The binder covered a patch where helices and loops of the target met, mixing acidic side chains with exposed leucines and a phenylalanine. The target was a carrier domain-containing protein from Comamonadaceae, and the binder a helical, 93-residue minibinder.

Target sequence: MNELTLTTPTARDALAKLIFETLAKRMRRPVEELNLQTSFESLQMDSLDLAEMLFLLEEELKTTIPLDQGVKLQSIGDVLELVTNTLQEASLKTVTSPQQ

Starting binder: SEEKEYLYAILFRLMKHGKDKAEELKNFLVYSMGLNDEEVEELEEILEEIYELNKTKDPKGADEIIERFERLRKRIKKRLERRRERERERERQ

This is the structural model for those sequences.
Amino acid sequence: MNELTLTTPTARDALAKLIFETLAKRMRRPVEELNLQTSFESLQMDSLDLAEMLFLLEEELKTTIPLDQGVKLQSIGDVLELVTNTLQEASLKTVTSPQQ
Amino acid sequence: SEEKEYLYAILFRLMKHGKDKAEELKNFLVYSMGLNDEEVEELEEILEEIYELNKTKDPKGADEIIERFERLRKRIKKRLERRRERERERERQ
């Protein structure tokens, strides 16, 4: 049952794939062991590891990701939501003519 | 080698965004890792060195800052591991 693969576009799937592959390589885990419910505590990641991941994603995606919401990140799904929301907001702002 | 690449990404982002991003990183690490006063001071010194590096644009300074950052990270992780072993009692933070 494919409920919500986080709903929309191919970009969201690409983000999830990027996050999974990056974490699997860094944590030396098979990528198939990771899913959106995997906690960072179970991966033995500390907050600096998380900051590194977010900064890497900022570089790859050429956007700014707010760290002040990072204190609530407990799972891979939380990171995907943060990054997805950040990109959606950045897309709305960089389209300077949507009359709003 | 790959570990250093991630730290370079952090350093270069901090150089580009200045004090606002550095303050965000500091606050994030202080709260999420429970940094003590000595660790906060060291982190603040590292962030200040990043600002000075941005003024001089000396790439050799980047390597030195990365090494300092990595040593701080290792020191924090070691303290947190000792804290976890003692956490059965849960003293104060």

Nothing here was measured: every structure was computed, and each effect on binding was a computational judgment of the modelled interface. Each design was built on the running best and compared with it. Substitutions always refer to binder residues.

The first design was Y6->E + R13->N + F28->N. In helix 1, Y6 had rested on the target's R26 and E52, while R13 touched F55 and paired with E58. In helix 2, F28 had lain against the target's S47 and A51. Predicted affinity decreased, and the complex could not be modelled reliably. Losing two aromatic rings and adding acid beside an acidic surface may both have hurt.

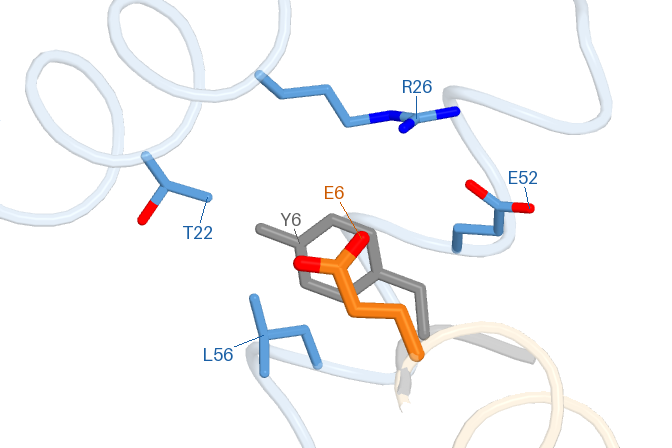
Y6->E, laid onto the earlier pose near the target's R26 and E52, with the old side chain gray, the new one orange and target residues blue. The close-ups each come from a single predicted structure, whose polar contacts are dashed; the text follows the consensus of the predictions, so the two can differ.

R13->E + K77->H replaced two basic residues, which had formed salt bridges with the target's E58 and, from helix 4, with D46. The pair was predicted to be tolerated, and the starting binder remained the running best. E13 still touched the target's F55 despite nearby E58 and E59, and H77 hydrogen-bonded to D46. Neither salt bridge seemed essential.

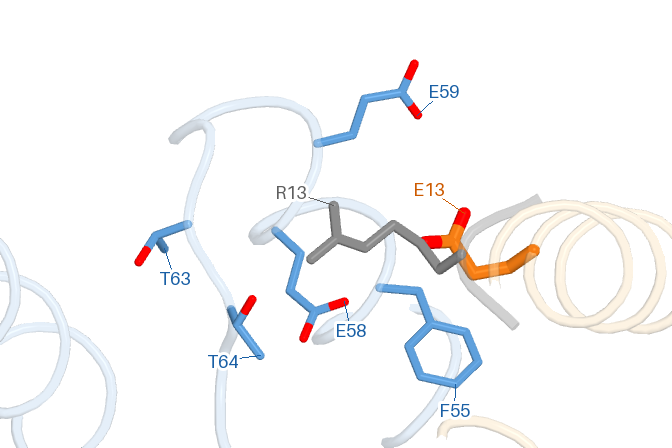
R13->E beside the target's F55, E58 and E59.

Next came A9->R + E24->Q. A9, in helix 1, had made no consistent contact, and E24, in helix 2, had leaned on the target's L67. Predicted affinity increased, making this the running best. R9 formed a salt bridge with the target's E52, and Q24 added a hydrogen bond to the L67 backbone. Either could have helped, as could the binder's more positive charge.

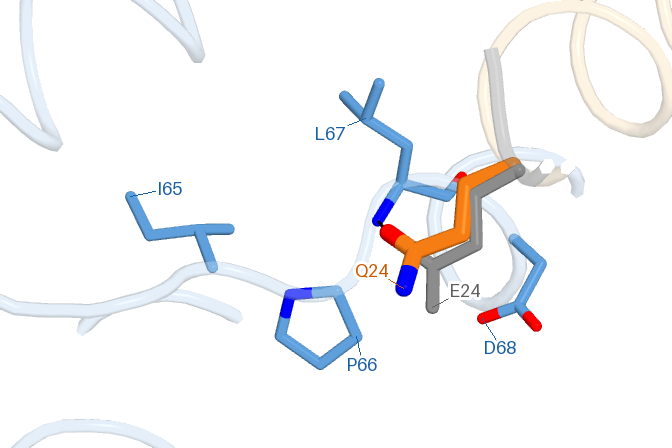
E24->Q beside the target's loop from I65 to D68.

In I10->V + D20->P + E89->G, only I10 had a steady contact, lying between the target's L48 and E52. This design underperformed in silico. V10 touched the target's E52 and F55 but no longer L48, suggesting that it was too short. P20 and G89 stayed off the interface, though both residue types can destabilize helices.

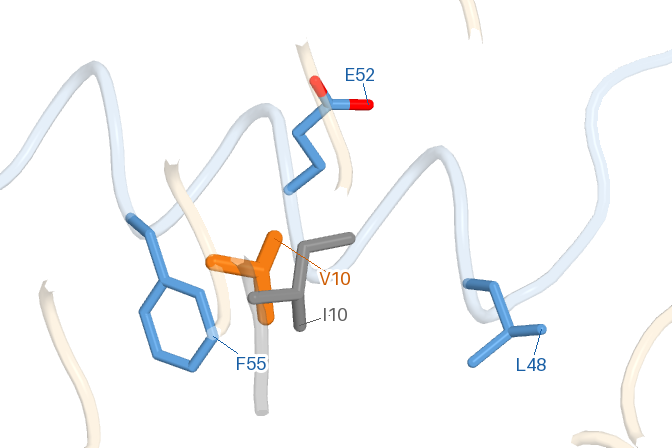
I10->V among the target's L48, E52 and F55.

R13->E + K21->T + Q24->T altered helices 1 and 2. In the running best, R13 paired with the target's E59, and Q24 bonded to the L67 backbone. K21 lay against the target's F55 and L67, paired with E58 and bonded to the I65 backbone. Predicted affinity fell sharply, and no trustworthy binding mode emerged. Since E13 had been tolerated earlier, suspicion fell on the threonines, probably too short to make the same contacts.

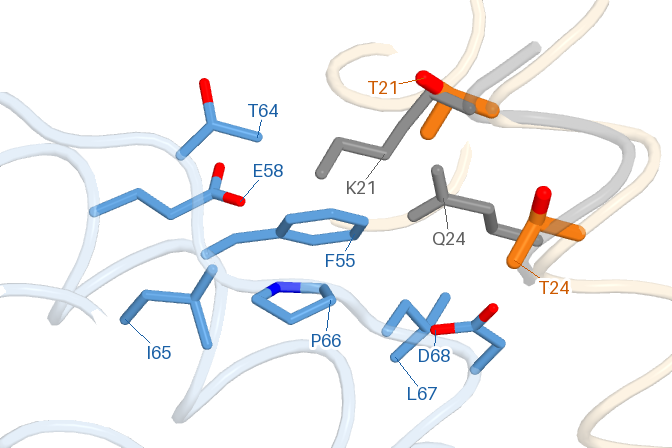
K21->T and Q24->T near the target's F55, E58, I65 and L67.

K21->F + R73->W exchanged basic residues for aromatic ones. K21 had bridged to the target's E58, and R73, in helix 4, had paired with D46 and D49 while touching L48. The combination was predicted to be severely damaging, with the binder's placement left uncertain. Rings could supply nonpolar surface, but presumably could not replace the charge pairing.

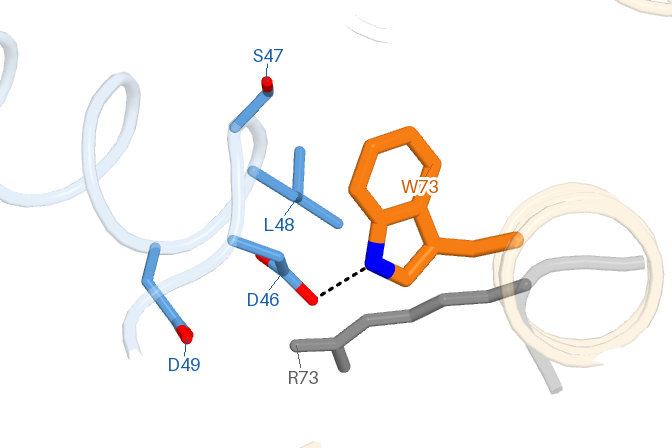
R73->W beside the target's D46, L48 and D49.

Q24->M + F28->Y changed the face of helix 2. Q24 had bonded to the target's L67 backbone, and F28 had nestled among S47, L50, A51, G70 and V71. Predicted affinity was lower. M24 touched L67 without the hydrogen bond, and Y28 reached only S47 and L67 on the target. Its hydroxyl may have suited this largely nonpolar site poorly.

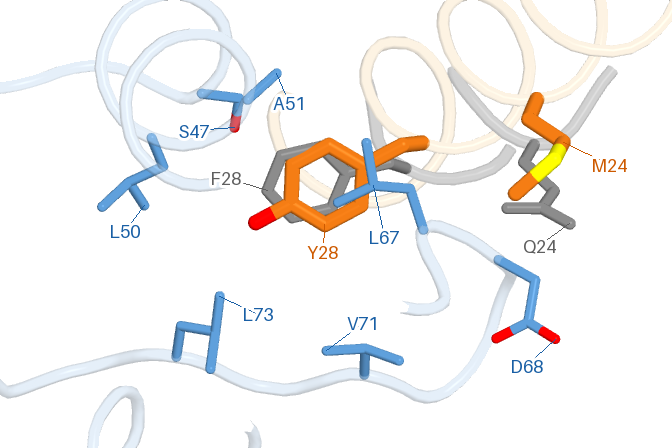
F28->Y and Q24->M near the target's S47, L50, L67 and V71.

R13->Q + K77->Y removed the salt bridges to the target's E59 and D46. The design underperformed the running best in silico. Q13 touched the target's F55 and hydrogen-bonded to E59, while Y77 rested on D46. The binder's Y6 also lost a hydrogen bond to the target's D49. Because these charges had been dispensable earlier, the contacts offered no clear explanation.

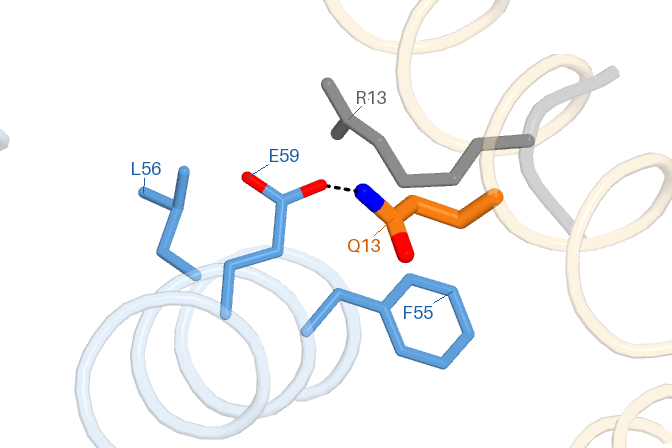
R13->Q near the target's F55, L56 and E59.

Y6->T + K77->M followed. Y6 had touched the target's R26, L48 and E52 and hydrogen-bonded to L48 and D49, while K77 had paired with D46. Predicted affinity was higher, and both substitutions were carried forward. T6 hydrogen-bonded to the target's R26 and D49, and M77 lay against D46. The binder's L7 and Y31 gained contacts with the target's L48 and G70, respectively. A smaller residue at position 6 may have let helix 1 settle differently, although its effect was not isolated.

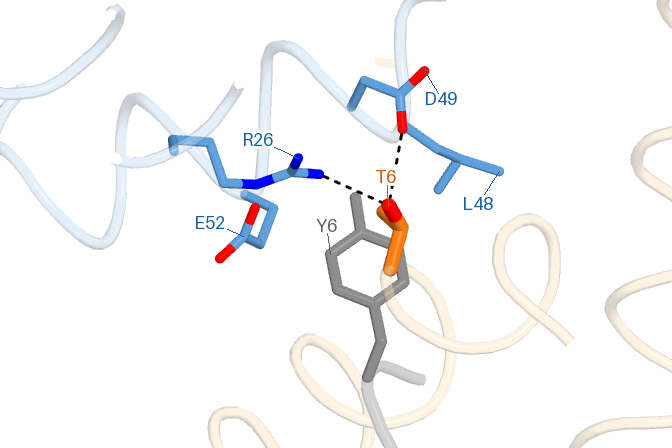
Y6->T among the target's R26, L48, D49 and E52.

In R9->H + S32->D, the outgoing R9 had paired with the target's E52 but also sat near its positively charged R26 and R28. S32, in helix 2, had hydrogen-bonded to the target's S47. Predicted affinity was essentially unchanged, and neither substitution was kept. H9 still touched E52, and D32 preserved the bond to S47. Relief from repulsion may have offset the lost salt bridge.

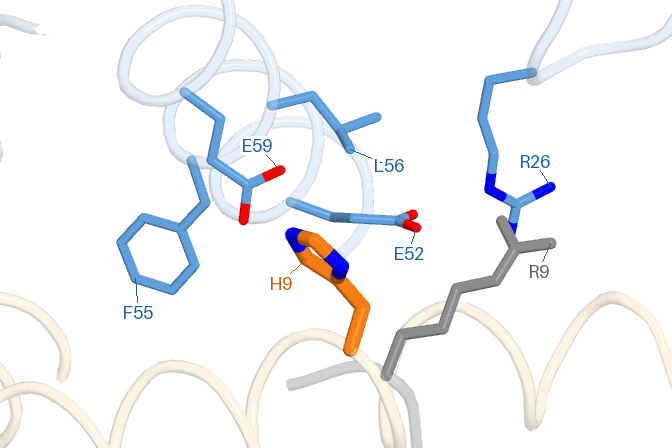
R9->H near the target's R26 and E52.

L7->W + Y31->L replaced a helix 1 leucine touching the target's L48 and a helix 2 tyrosine lying over its G70. Predicted affinity decreased steeply. W7 still met the target's L48, and L31 shifted to V71. However, the binder's T6 lost its bond to the target's D49, and the binder's F69 lost contact with L48. The bulky tryptophan may have displaced its neighbors.

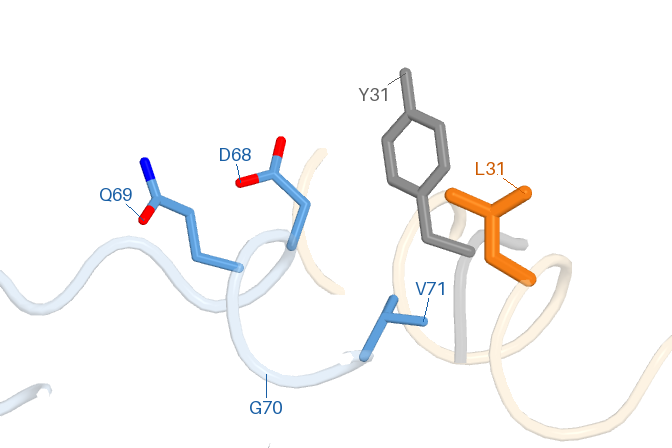
Y31->L beside the target's Q69, G70 and V71.

R9->Y + Q24->H + R73->P touched three helices. R9 had paired with the target's E52, Q24 now only grazed the region around L67, and R73 had paired with D46 and D49. The design badly underperformed in silico and gave no dependable complex. Proline at position 73 was a plausible cause, since it removed the charge and could disrupt helix 4.

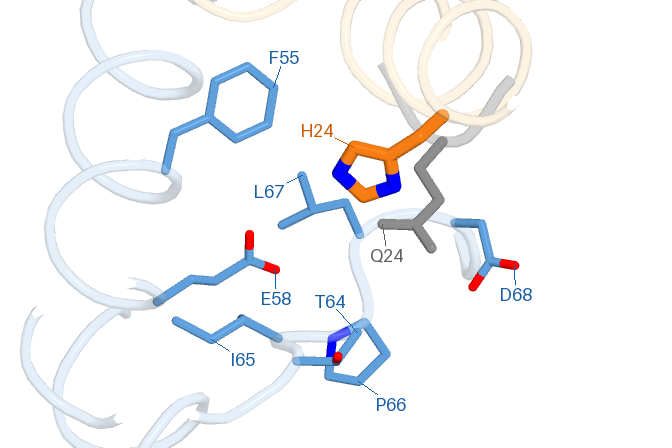
Q24->H, laid onto the earlier pose near the target's E58, I65 and L67.

I10->Q + K16->I lay entirely in helix 1, where I10 had contacted the target's L48 and E52 and K16 had brushed E59. Predicted affinity was much lower. Q10 hydrogen-bonded to the target's E52 but left L48, and I16 made no lasting contact. The binder's T6 also lost its bonds to the target's R26 and D49. As with valine, losing contact with L48 may have been costly.

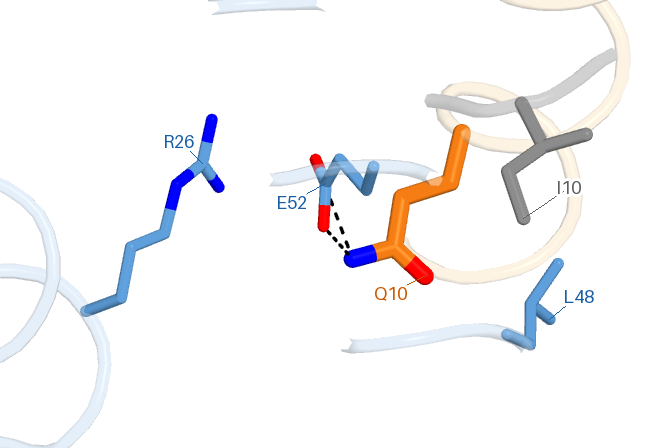
I10->Q among the target's R26, L48 and E52.

Then came R13->S + H17->K + F28->W. R13 had touched the target's F55 and L56 and paired with E59, which H17 only skimmed. F28 had sat among the target's S47, L50, A51, L67 and L73. The set was predicted to be advantageous and became the running best. S13 stayed on the target's F55, while K17 lay across F55 and paired with E58 and E59. The binder's K16 also reached E59. W28 gained contact with the target's D68 and a hydrogen bond to the V71 backbone. The lysines apparently took over from arginine, and the indole offered both bulk and a donor, but credit could not be divided.

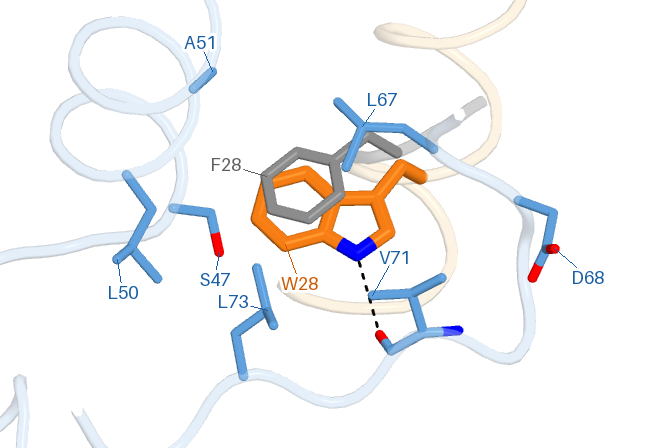
F28->W among the target's S47, L50, L67, D68, V71 and L73.

R9->K + R73->F + M77->E altered residues that had paired with the target's E52, bridged D46 and D49, and rested on D46, respectively. Predicted affinity decreased. K9 retained the salt bridge, so helix 4 seemed the likelier problem. F73 touched the target's L48 but could not pair with either aspartate, and E77 placed negative charge beside D46.

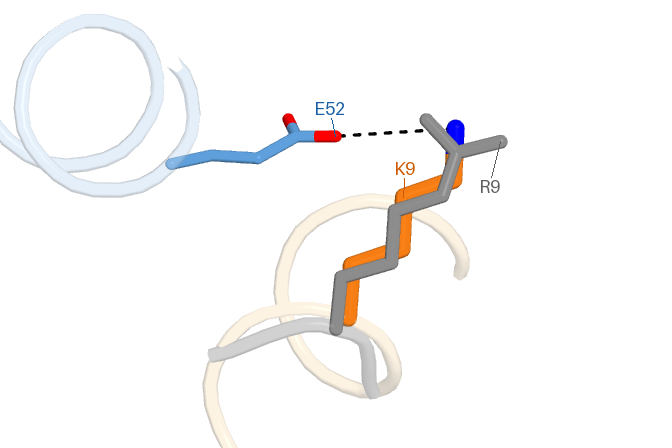
R9->K beside the target's E52.

In L14->K + N27->M, L14 of helix 1 had lain on the target's F55, and N27 of helix 2 had scarcely reached Q69. This pair was predicted to be highly damaging. K14 touched the target's F55 and paired with E58 and E59, while M27 made no steady contact. The binder's R9 lost its hold on the target's E52. Putting a charge at a hydrophobic position may have shifted helix 1, outweighing the new salt bridges.

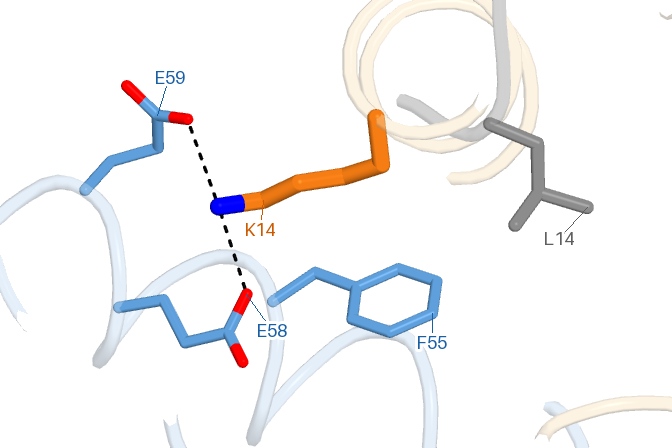
L14->K beside the target's F55, E58 and E59.

The best design overall carried Y6->T + A9->R + R13->S + H17->K + E24->Q + F28->W + K77->M. It far outperformed the starting binder in silico, and its interface was modelled with confidence.

Final binder: SEEKETLYRILFSLMKKGKDKAEQLKNWLVYSMGLNDEEVEELEEILEEIYELNKTKDPKGADEIIERFERLRKRIMKRLERRRERERERERQ

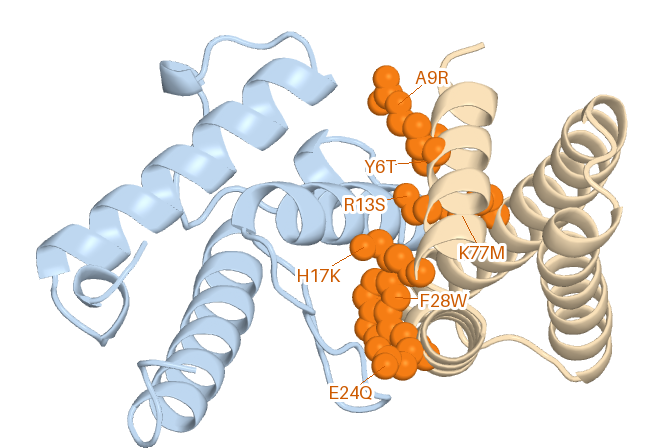
The whole final complex, with the target pale blue, the binder pale orange and side chains that differ from the start as orange spheres.

Although no substitution was tested alone, the predictions favored nonpolar contacts bordered by well-placed positive charges. The binder's I10 and L14 suited the target's L48 and F55, and tryptophan at position 28 suited the site between L50, L67 and L73. Long basic side chains were favored at binder positions 17 and 21, facing the target's E58 and E59, and at 73, facing D46 and D49. Small, polar T6 and the backbone-bonding Q24 completed the interface, while positions 9, 13 and 77 could do without a positive charge in some combinations.

The predictions disfavored designs that shortened I10, made positions 10 or 14 polar, replaced K21 or R73 with uncharged residues, or combined a bulkier position 7 with the loss of Y31. Extra salt bridges were no guarantee of higher predicted affinity when they came at the expense of a hydrophobic residue.